The surface that this nanobody covers on the UPF0102 protein GA0061081_1179 is a largely hydrophobic patch of strands, bordered by helices and loops. All structures and outcomes described here come from computational prediction, not from experiment.

Target sequence: MVKLNLIQKANKKQIGEYYENIACQYLLKHGLILLAHNIQFRIGELDLIMLDNKCLVFIEVRYRKNANFGDAEMTVTLNKQNKIKHAAQLWMIEQNLNIENTEFRFDIFAITGKSQKWIINAF

Starting nanobody, numbered sequentially along the chain: DVQLVESGGGLVQAGGSLRLSCAASGFNFSISHSYWGRQAPGKGREWVSGIGGQDSSGAYASSVKGRFTISRDNAKNTLYLQMNNLKPEDTALYYCARIIFTKNSLQLYWGQGTQVTVSS

The two are predicted to dock like this:
Amino acid sequence: MVKLNLIQKANKKQIGEYYENIACQYLLKHGLILLAHNIQFRIGELDLIMLDNKCLVFIEVRYRKNANFGDAEMTVTLNKQNKIKHAAQLWMIEQNLNIENTEFRFDIFAITGKSQKWIINAF
Amino acid sequence: DVQLVESGGGLVQAGGSLRLSCAASGFNFSISHSYWGRQAPGKGREWVSGIGGQDSSGAYASSVKGRFTISRDNAKNTLYLQMNNLKPEDTALYYCARIIFTKNSLQLYWGQGTQVTVSS
């Protein structure tokens, strides 16, 4: 078995970007506005940041190659949820937003094979 | 006093190019989220391309990726959309928009738009 190398890491990154773009294009067609994507902090990452009217939407994109390996709409673990929430707080602070006065939510966009499910207010 | 004025639209043959400009006053593009949208006759509004505050990279709708390029000139406080290989389906009123984050609110501003018509 060949060890994971830079080519395999590049392919996984490209695959992740592919599915994130599918989610983004779907949400754009549903009237959301793209603000940012692939935002990374030391404590967590944000896949897509979009605007639904005046509501900030932080979208976590999940994907699986096929349904035989379990739920693709899958549980984002509590630990991952906390990392996403912390990263969203940092991002809003960078934008000079007051979290107490900003309307926002967390959605999941789940892709299993060719099936797509948008879960509003997932966590 | 936020003001957005689009220009550079017109009639062009398919395969041609246009460069749209959006001059801004009352805010700085380098610290705000801005985008180009378009609306074809009888259709809903479509997000075309966007650019964030400090991020110079653009993002694009799949229908225009590889043909359109968003950019900004911070010295002139101007947002641009370079449109290459234009197709009849690109015919629309093109408008720029700014998203302003204030301490207590999020505000969305639109220009009046500039017409782009692509003939076959």

Initially, binder His33 and Tyr35 in CDR1 rest on target Leu35 and Ile33, respectively. In the binder framework, Trp47 covers target Leu28, Ile33 and Leu34, while Tyr60 and Ser62 hydrogen-bond to target Gln25. This design is the first baseline, and each variant is compared with the baseline current at the time.

## Variant 1

With p.Lys103Pro/p.Leu106Pro, the modelled interface improves, and both CDR3 substitutions are kept. Binder Lys103 only grazes target Asn96 and Asn98, whereas Pro103 forms a backbone-to-backbone hydrogen bond with Asn98. Binder position 106 keeps target Leu51 but loses Leu56. The prolines may stiffen the loop favorably, although their contributions cannot be separated.

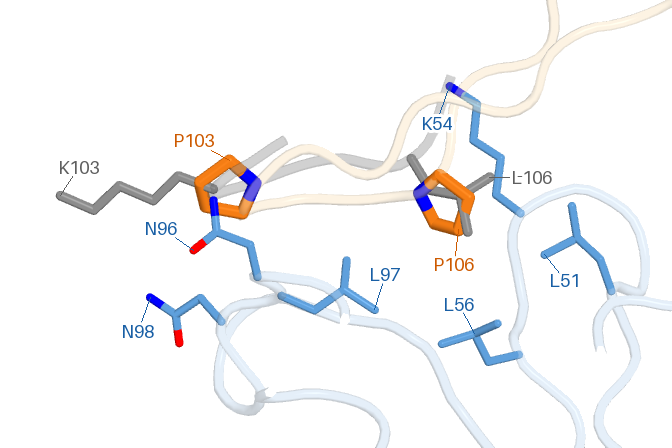
Substitutions p.Lys103Pro/p.Leu106Pro, with old side chains gray, new ones orange, and target residues including Leu51 and Asn98 blue. Dashes in these pictures mark polar contacts in a single prediction; a bond that most other predictions lack is treated as absent in the text.

## Variant 2

The combination p.Gln54Phe/p.Phe101Val/p.Pro103Tyr/p.Leu108Ala scores far below the baseline and is discarded. In the baseline, binder Gln54 contacts target Ile39 and hydrogen-bonds to Glu94, while binder Phe101 lies against target Leu35, Gln95 and Leu97, and binder Leu108 against target Leu51. Smaller side chains at 101 and 108 may sacrifice packing, but the variant cannot be placed reliably.

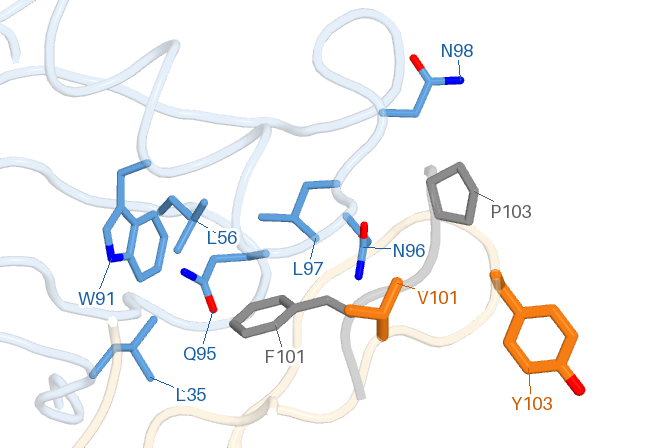
Substitutions p.Phe101Val/p.Pro103Tyr near target Trp91, Gln95, Leu97 and Asn98.

## Variant 3

Introducing p.His33Ser/p.Gln54Gly/p.Thr102Ser is predicted to impair binding severely, so the baseline stands. There, binder His33 hydrogen-bonds to target Gln95 and the Leu35 backbone, while binder Thr102 makes only marginal contact. Losing the hydrogen bonds of binder His33 and Gln54 could matter, but no dependable complex emerges to show it.

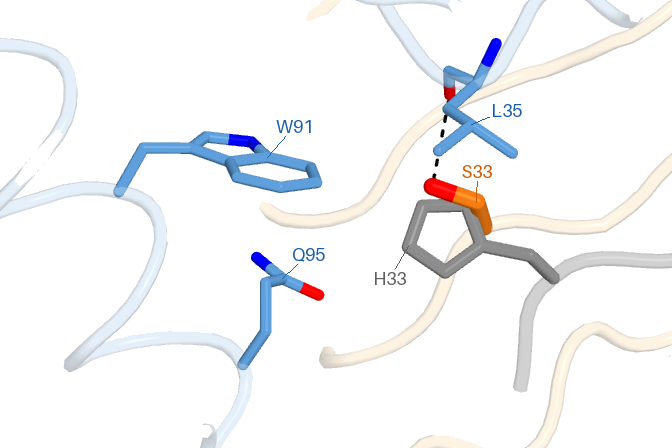
Substitution p.His33Ser beside target Leu35, Trp91 and Gln95.

## Variant 4

The p.Gln54Leu/p.Pro106Trp variant is a much poorer predicted binder and is dropped. Its binding mode is unresolved. Leucine cannot reproduce the side-chain hydrogen bond to target Glu94, and tryptophan may be too bulky where binder Pro106 meets target Leu51.

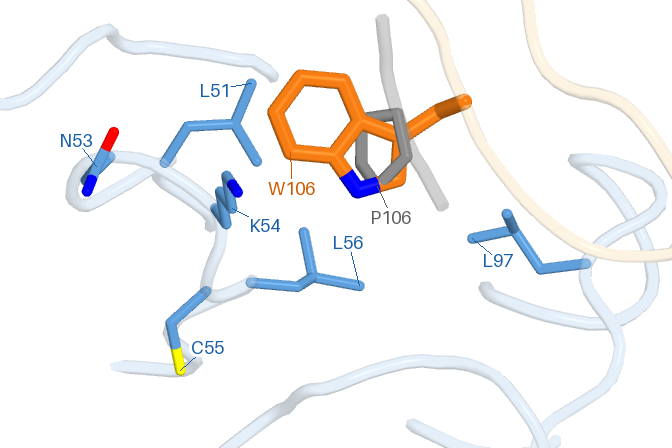
Substitution p.Pro106Trp with target Leu51, Leu56 and Leu97.

## Variant 5

The predicted effect of p.Pro103Gly is neutral, and proline stays. Glycine preserves the backbone hydrogen bond to target Asn98, suggesting that this contact does not require a rigid ring at binder position 103.

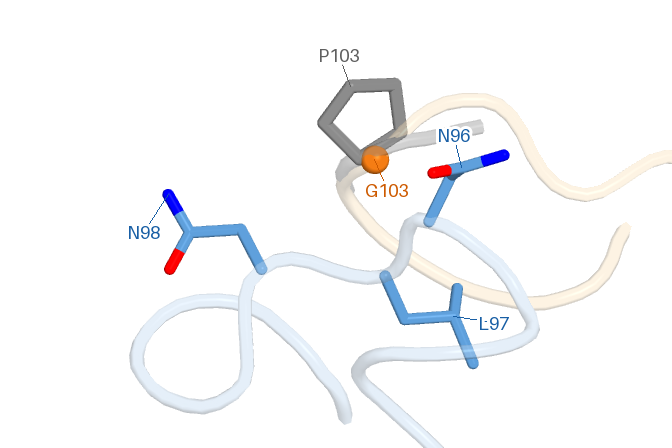
Substitution p.Pro103Gly alongside target Asn96, Leu97 and Asn98.

## Variant 6

The CDR2 substitution p.Gly52Leu scores above the baseline and is adopted. Glycine scarcely reaches target Leu35, whereas leucine packs against target Leu34. The gain probably comes from covering more of this hydrophobic strand.

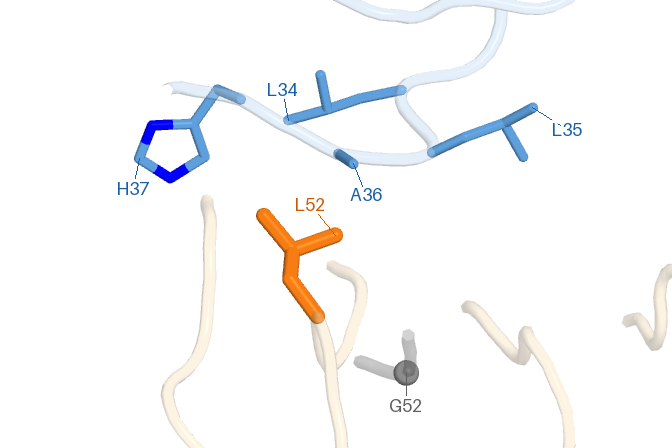
Substitution p.Gly52Leu beside target Leu34, Leu35, Ala36 and His37.

## Variant 7

With p.His33Glu, the modelled interface deteriorates sharply, and histidine is retained. In this baseline, binder His33 lightly touches target Leu35, Trp91 and Gln95, while glutamate brushes only Leu35. Such slight contacts hardly explain the loss, which may reflect the cost of a charge beside a nonpolar surface.

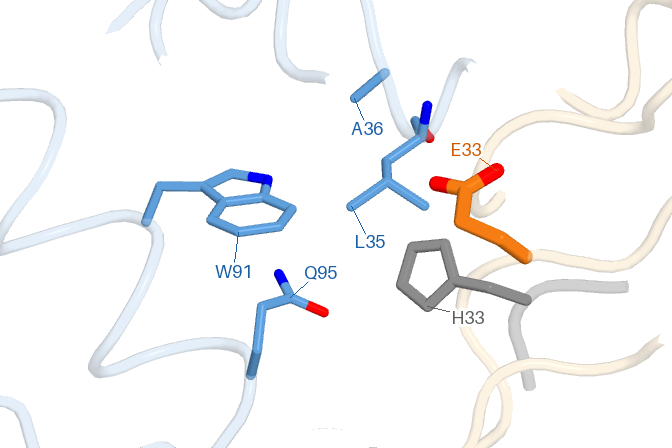
Substitution p.His33Glu near target Leu35, Trp91 and Gln95.

## Variant 8

The set p.Ser57Asp/p.Ile99Val/p.Phe101Leu/p.Ser105Gly is predicted to improve binding and enters the baseline. In CDR3, Val99 keeps target Leu51 and adds Leu35, while binder Leu101 gives up Leu35 but retains target Trp91, Gln95 and Leu97. Binder Gly105 only skims the target, and position 57 has no persistent contact. The smaller hydrophobic residues may fit together better, though no substitution is tested alone.

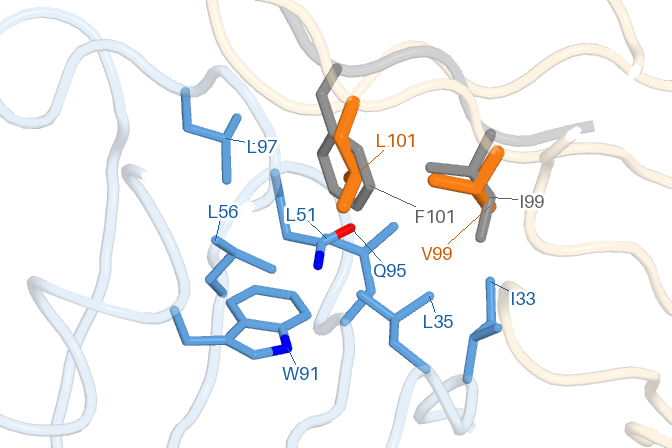
Substitutions p.Ile99Val/p.Phe101Leu with target Leu35, Leu51, Trp91 and Leu97.

## Variant 9

For p.His33Ala/p.Leu52Glu/p.Leu101His, the predicted effect is strongly negative, and none is kept. In the baseline, binder His33 and Leu52 both cover target Leu35, and binder Leu101 meets target Trp91 and Leu97. The variant has no trustworthy pose, but trimming one side chain and making two polar plausibly undermines this packing.

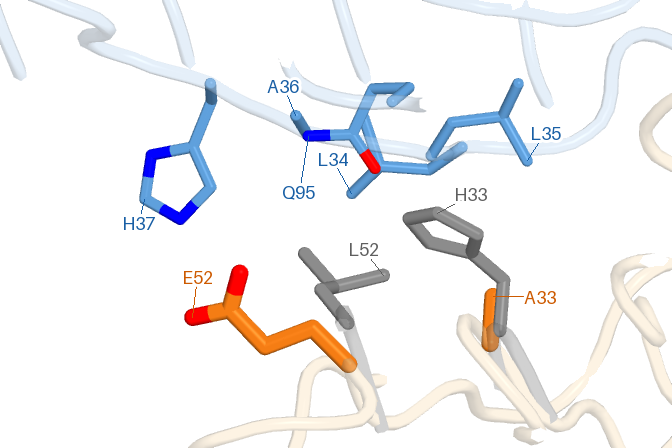
Substitutions p.His33Ala/p.Leu52Glu, laid onto the earlier design's pose, near target Leu34 and Leu35.

## Variant 10

The p.Asn28Thr/p.Tyr35Phe/p.Ser56Asp variant is a better predicted binder and becomes the baseline. Binder Phe35 rests on target Ile33 as tyrosine does, and binder positions 28 and 56 lack lasting contacts before and after. Removing the hydroxyl may suit a nonpolar neighbor, but the contacts do not explain the gain.

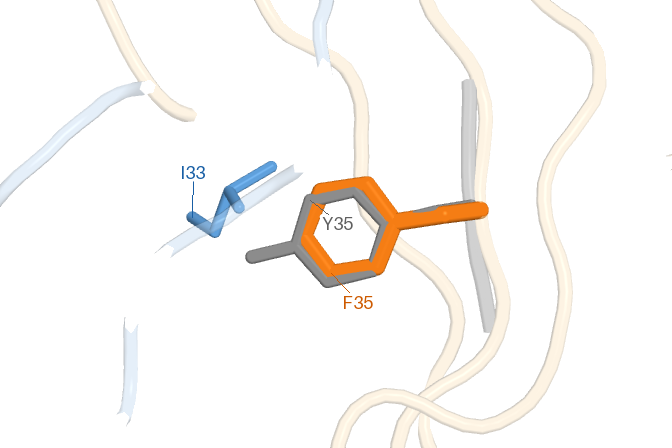
Substitution p.Tyr35Phe next to target Ile33.

## Variant 11

With p.Leu101Ser/p.Thr102Val/p.Gly105Tyr, the design scores far below the baseline and is rejected. Binder Ser101 trades packing against target Trp91, Gln95 and Leu97 for a hydrogen bond to the Gln95 backbone, while binder positions 102 and 105 remain peripheral. Lost hydrophobic contact is a likely cause, despite new contacts from binder Ile31 to target Gln95 and from binder Asn104 to target Thr102.

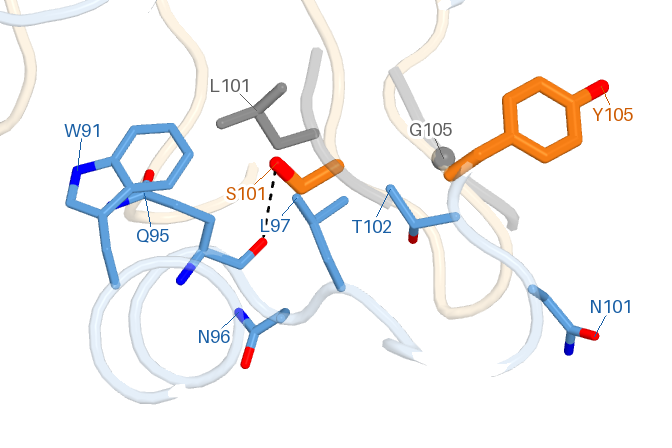
Substitutions p.Leu101Ser/p.Gly105Tyr with target Trp91, Gln95, Leu97 and Asn101.

## Variant 12

The substitutions p.Phe35Leu/p.Val99Thr/p.Leu101His are predicted to impair binding greatly and are set aside. Binder Leu35 still meets target Ile33, but binder Thr99 loses target Leu35 and hardly reaches Leu51. Binder His101 bonds to the target Gln95 backbone yet loses Trp91, and the backbone bond to target Asn98 disappears. Added polarity again seems a poor replacement for packing.

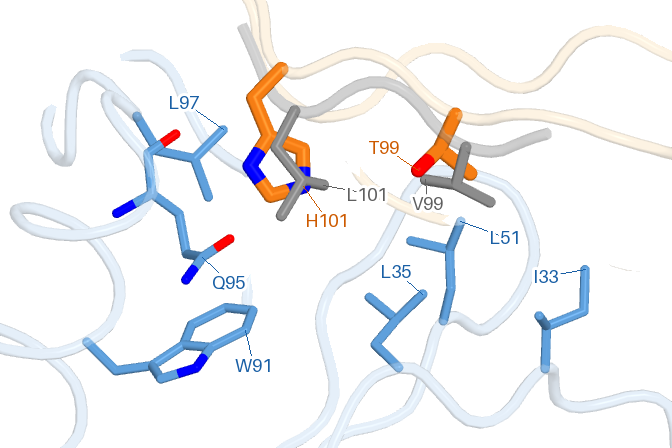
Substitutions p.Val99Thr/p.Leu101His among target Leu35, Leu51, Trp91 and Gln95.

## Variant 13

The pair p.Gly53Lys/p.Thr102Ser scores about level with the baseline, which is retained. Binder Lys53 gains a hydrogen bond to target Gln95, while binder Pro103 loses its bond to target Asn98, so the two changes may cancel. Binder Ser102, like threonine, makes only glancing contact.

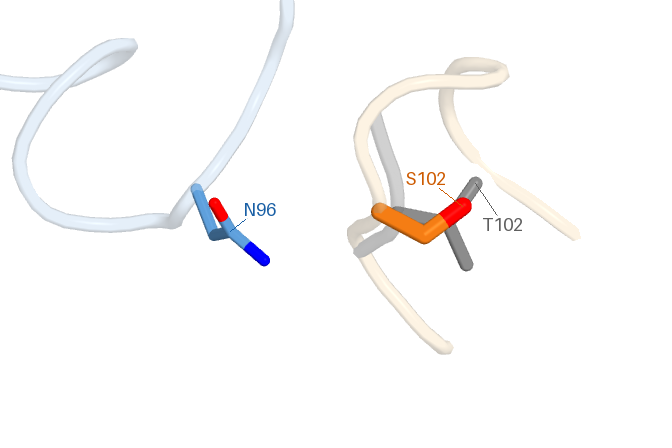
Substitution p.Thr102Ser near target Asn96.

## Variant 14

With p.Phe35Trp/p.Leu52Ile/p.Thr102Ile/p.Pro103Ala, the modelled interface deteriorates, and the baseline holds. Binder Trp35 keeps target Ile33, binder Ile52 adds target Ala36, and binder Ile102 stays peripheral. Binder Ala103 forms backbone bonds with target Asn96 and Asn98, while binder Leu108 shifts from target Ile33 to Leu51. Crowding by tryptophan is conceivable, but the contacts offer no clear cause.

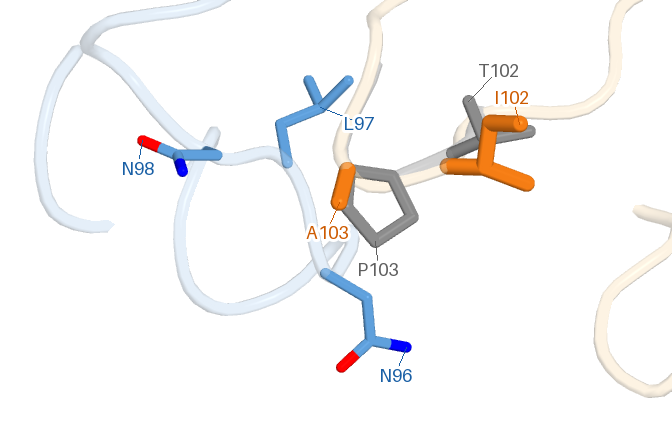
Substitutions p.Thr102Ile/p.Pro103Ala alongside target Asn96, Leu97 and Asn98.

## Variant 15

The combination p.His33Ser/p.Leu52Ile/p.Thr102Ser leaves predicted binding essentially unchanged and is not adopted. Binder Ser33 hydrogen-bonds to the backbone of target Leu34 instead of Leu35, binder Ile52 adds target Ala36, and the bond to target Asn98 is lost. Both serines also occur in variant 3, which points toward p.Gln54Gly as the liability there, although the backgrounds differ.

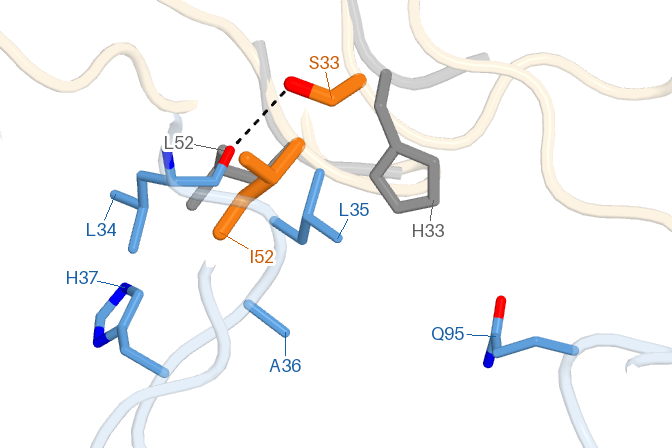
Substitutions p.His33Ser/p.Leu52Ile beside target Leu34, Leu35 and Ala36.

## Variant 16

The p.Asn104Arg/p.Pro106Ser variant is a far poorer predicted binder and is discarded. In the baseline, binder Asn104 just brushes target Asn101, whereas binder Pro106 sits against target Leu51 and Leu56. No reliable pose is found for the variant; serine may forfeit packing and rigidity, but arginine could also contribute.

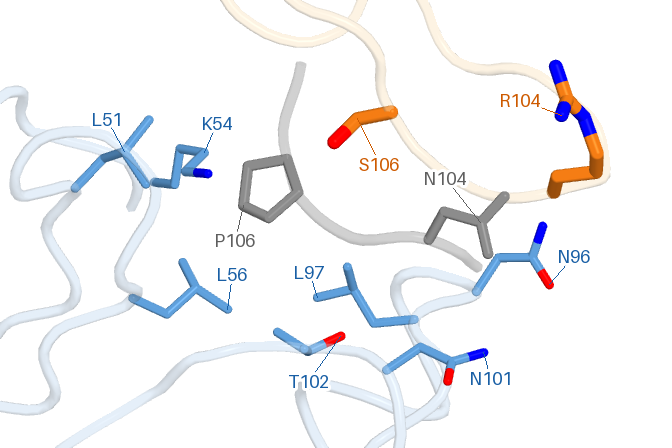
Substitutions p.Asn104Arg/p.Pro106Ser, laid onto the earlier design's pose, near target Leu51, Leu56 and Asn101.

## The final design

Variant 10 is the best design overall, carrying the substitutions of variants 1, 6, 8 and 10. It scores far above the starting nanobody, and its interface is predicted with confidence.

Final sequence: DVQLVESGGGLVQAGGSLRLSCAASGFTFSISHSFWGRQAPGKGREWVSGILGQDDDGAYASSVKGRFTISRDNAKNTLYLQMNNLKPEDTALYYCARVILTPNGPQLYWGQGTQVTVSS

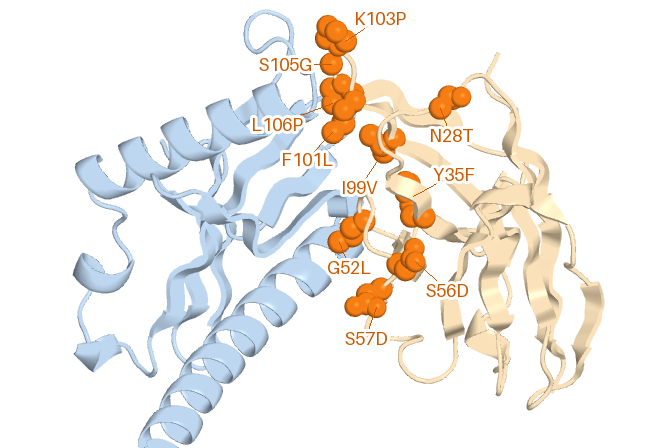
The final complex, with the target pale blue, the binder pale orange, and side chains that differ from the start as orange spheres.

The predictions favor moderately sized nonpolar side chains over the target's hydrophobic patch. Binder Leu52 covers target Leu34 and Leu35, binder Val99 target Leu35 and Leu51, binder Leu101 target Trp91 and Leu97, and binder Pro106 target Leu51 and Leu56. Binder Phe35, Trp47 and Leu108 gather around target Ile33.

Hydrogen bonds complete the modelled interface, with binder Tyr60 and Ser62 engaging target Gln25. Binder position 33 suits a neutral residue that bonds to the target backbone, either histidine or, in one combination, serine. At binder position 103, proline and glycine both reach the target Asn98 backbone.

The predictions argue against glutamate at binder position 33. Less certainly, because the evidence comes from combined substitutions, they also disfavor replacing binder Gln54 or Pro106 and placing polar residues at binder positions 52, 99 or 101, even where a new hydrogen bond results.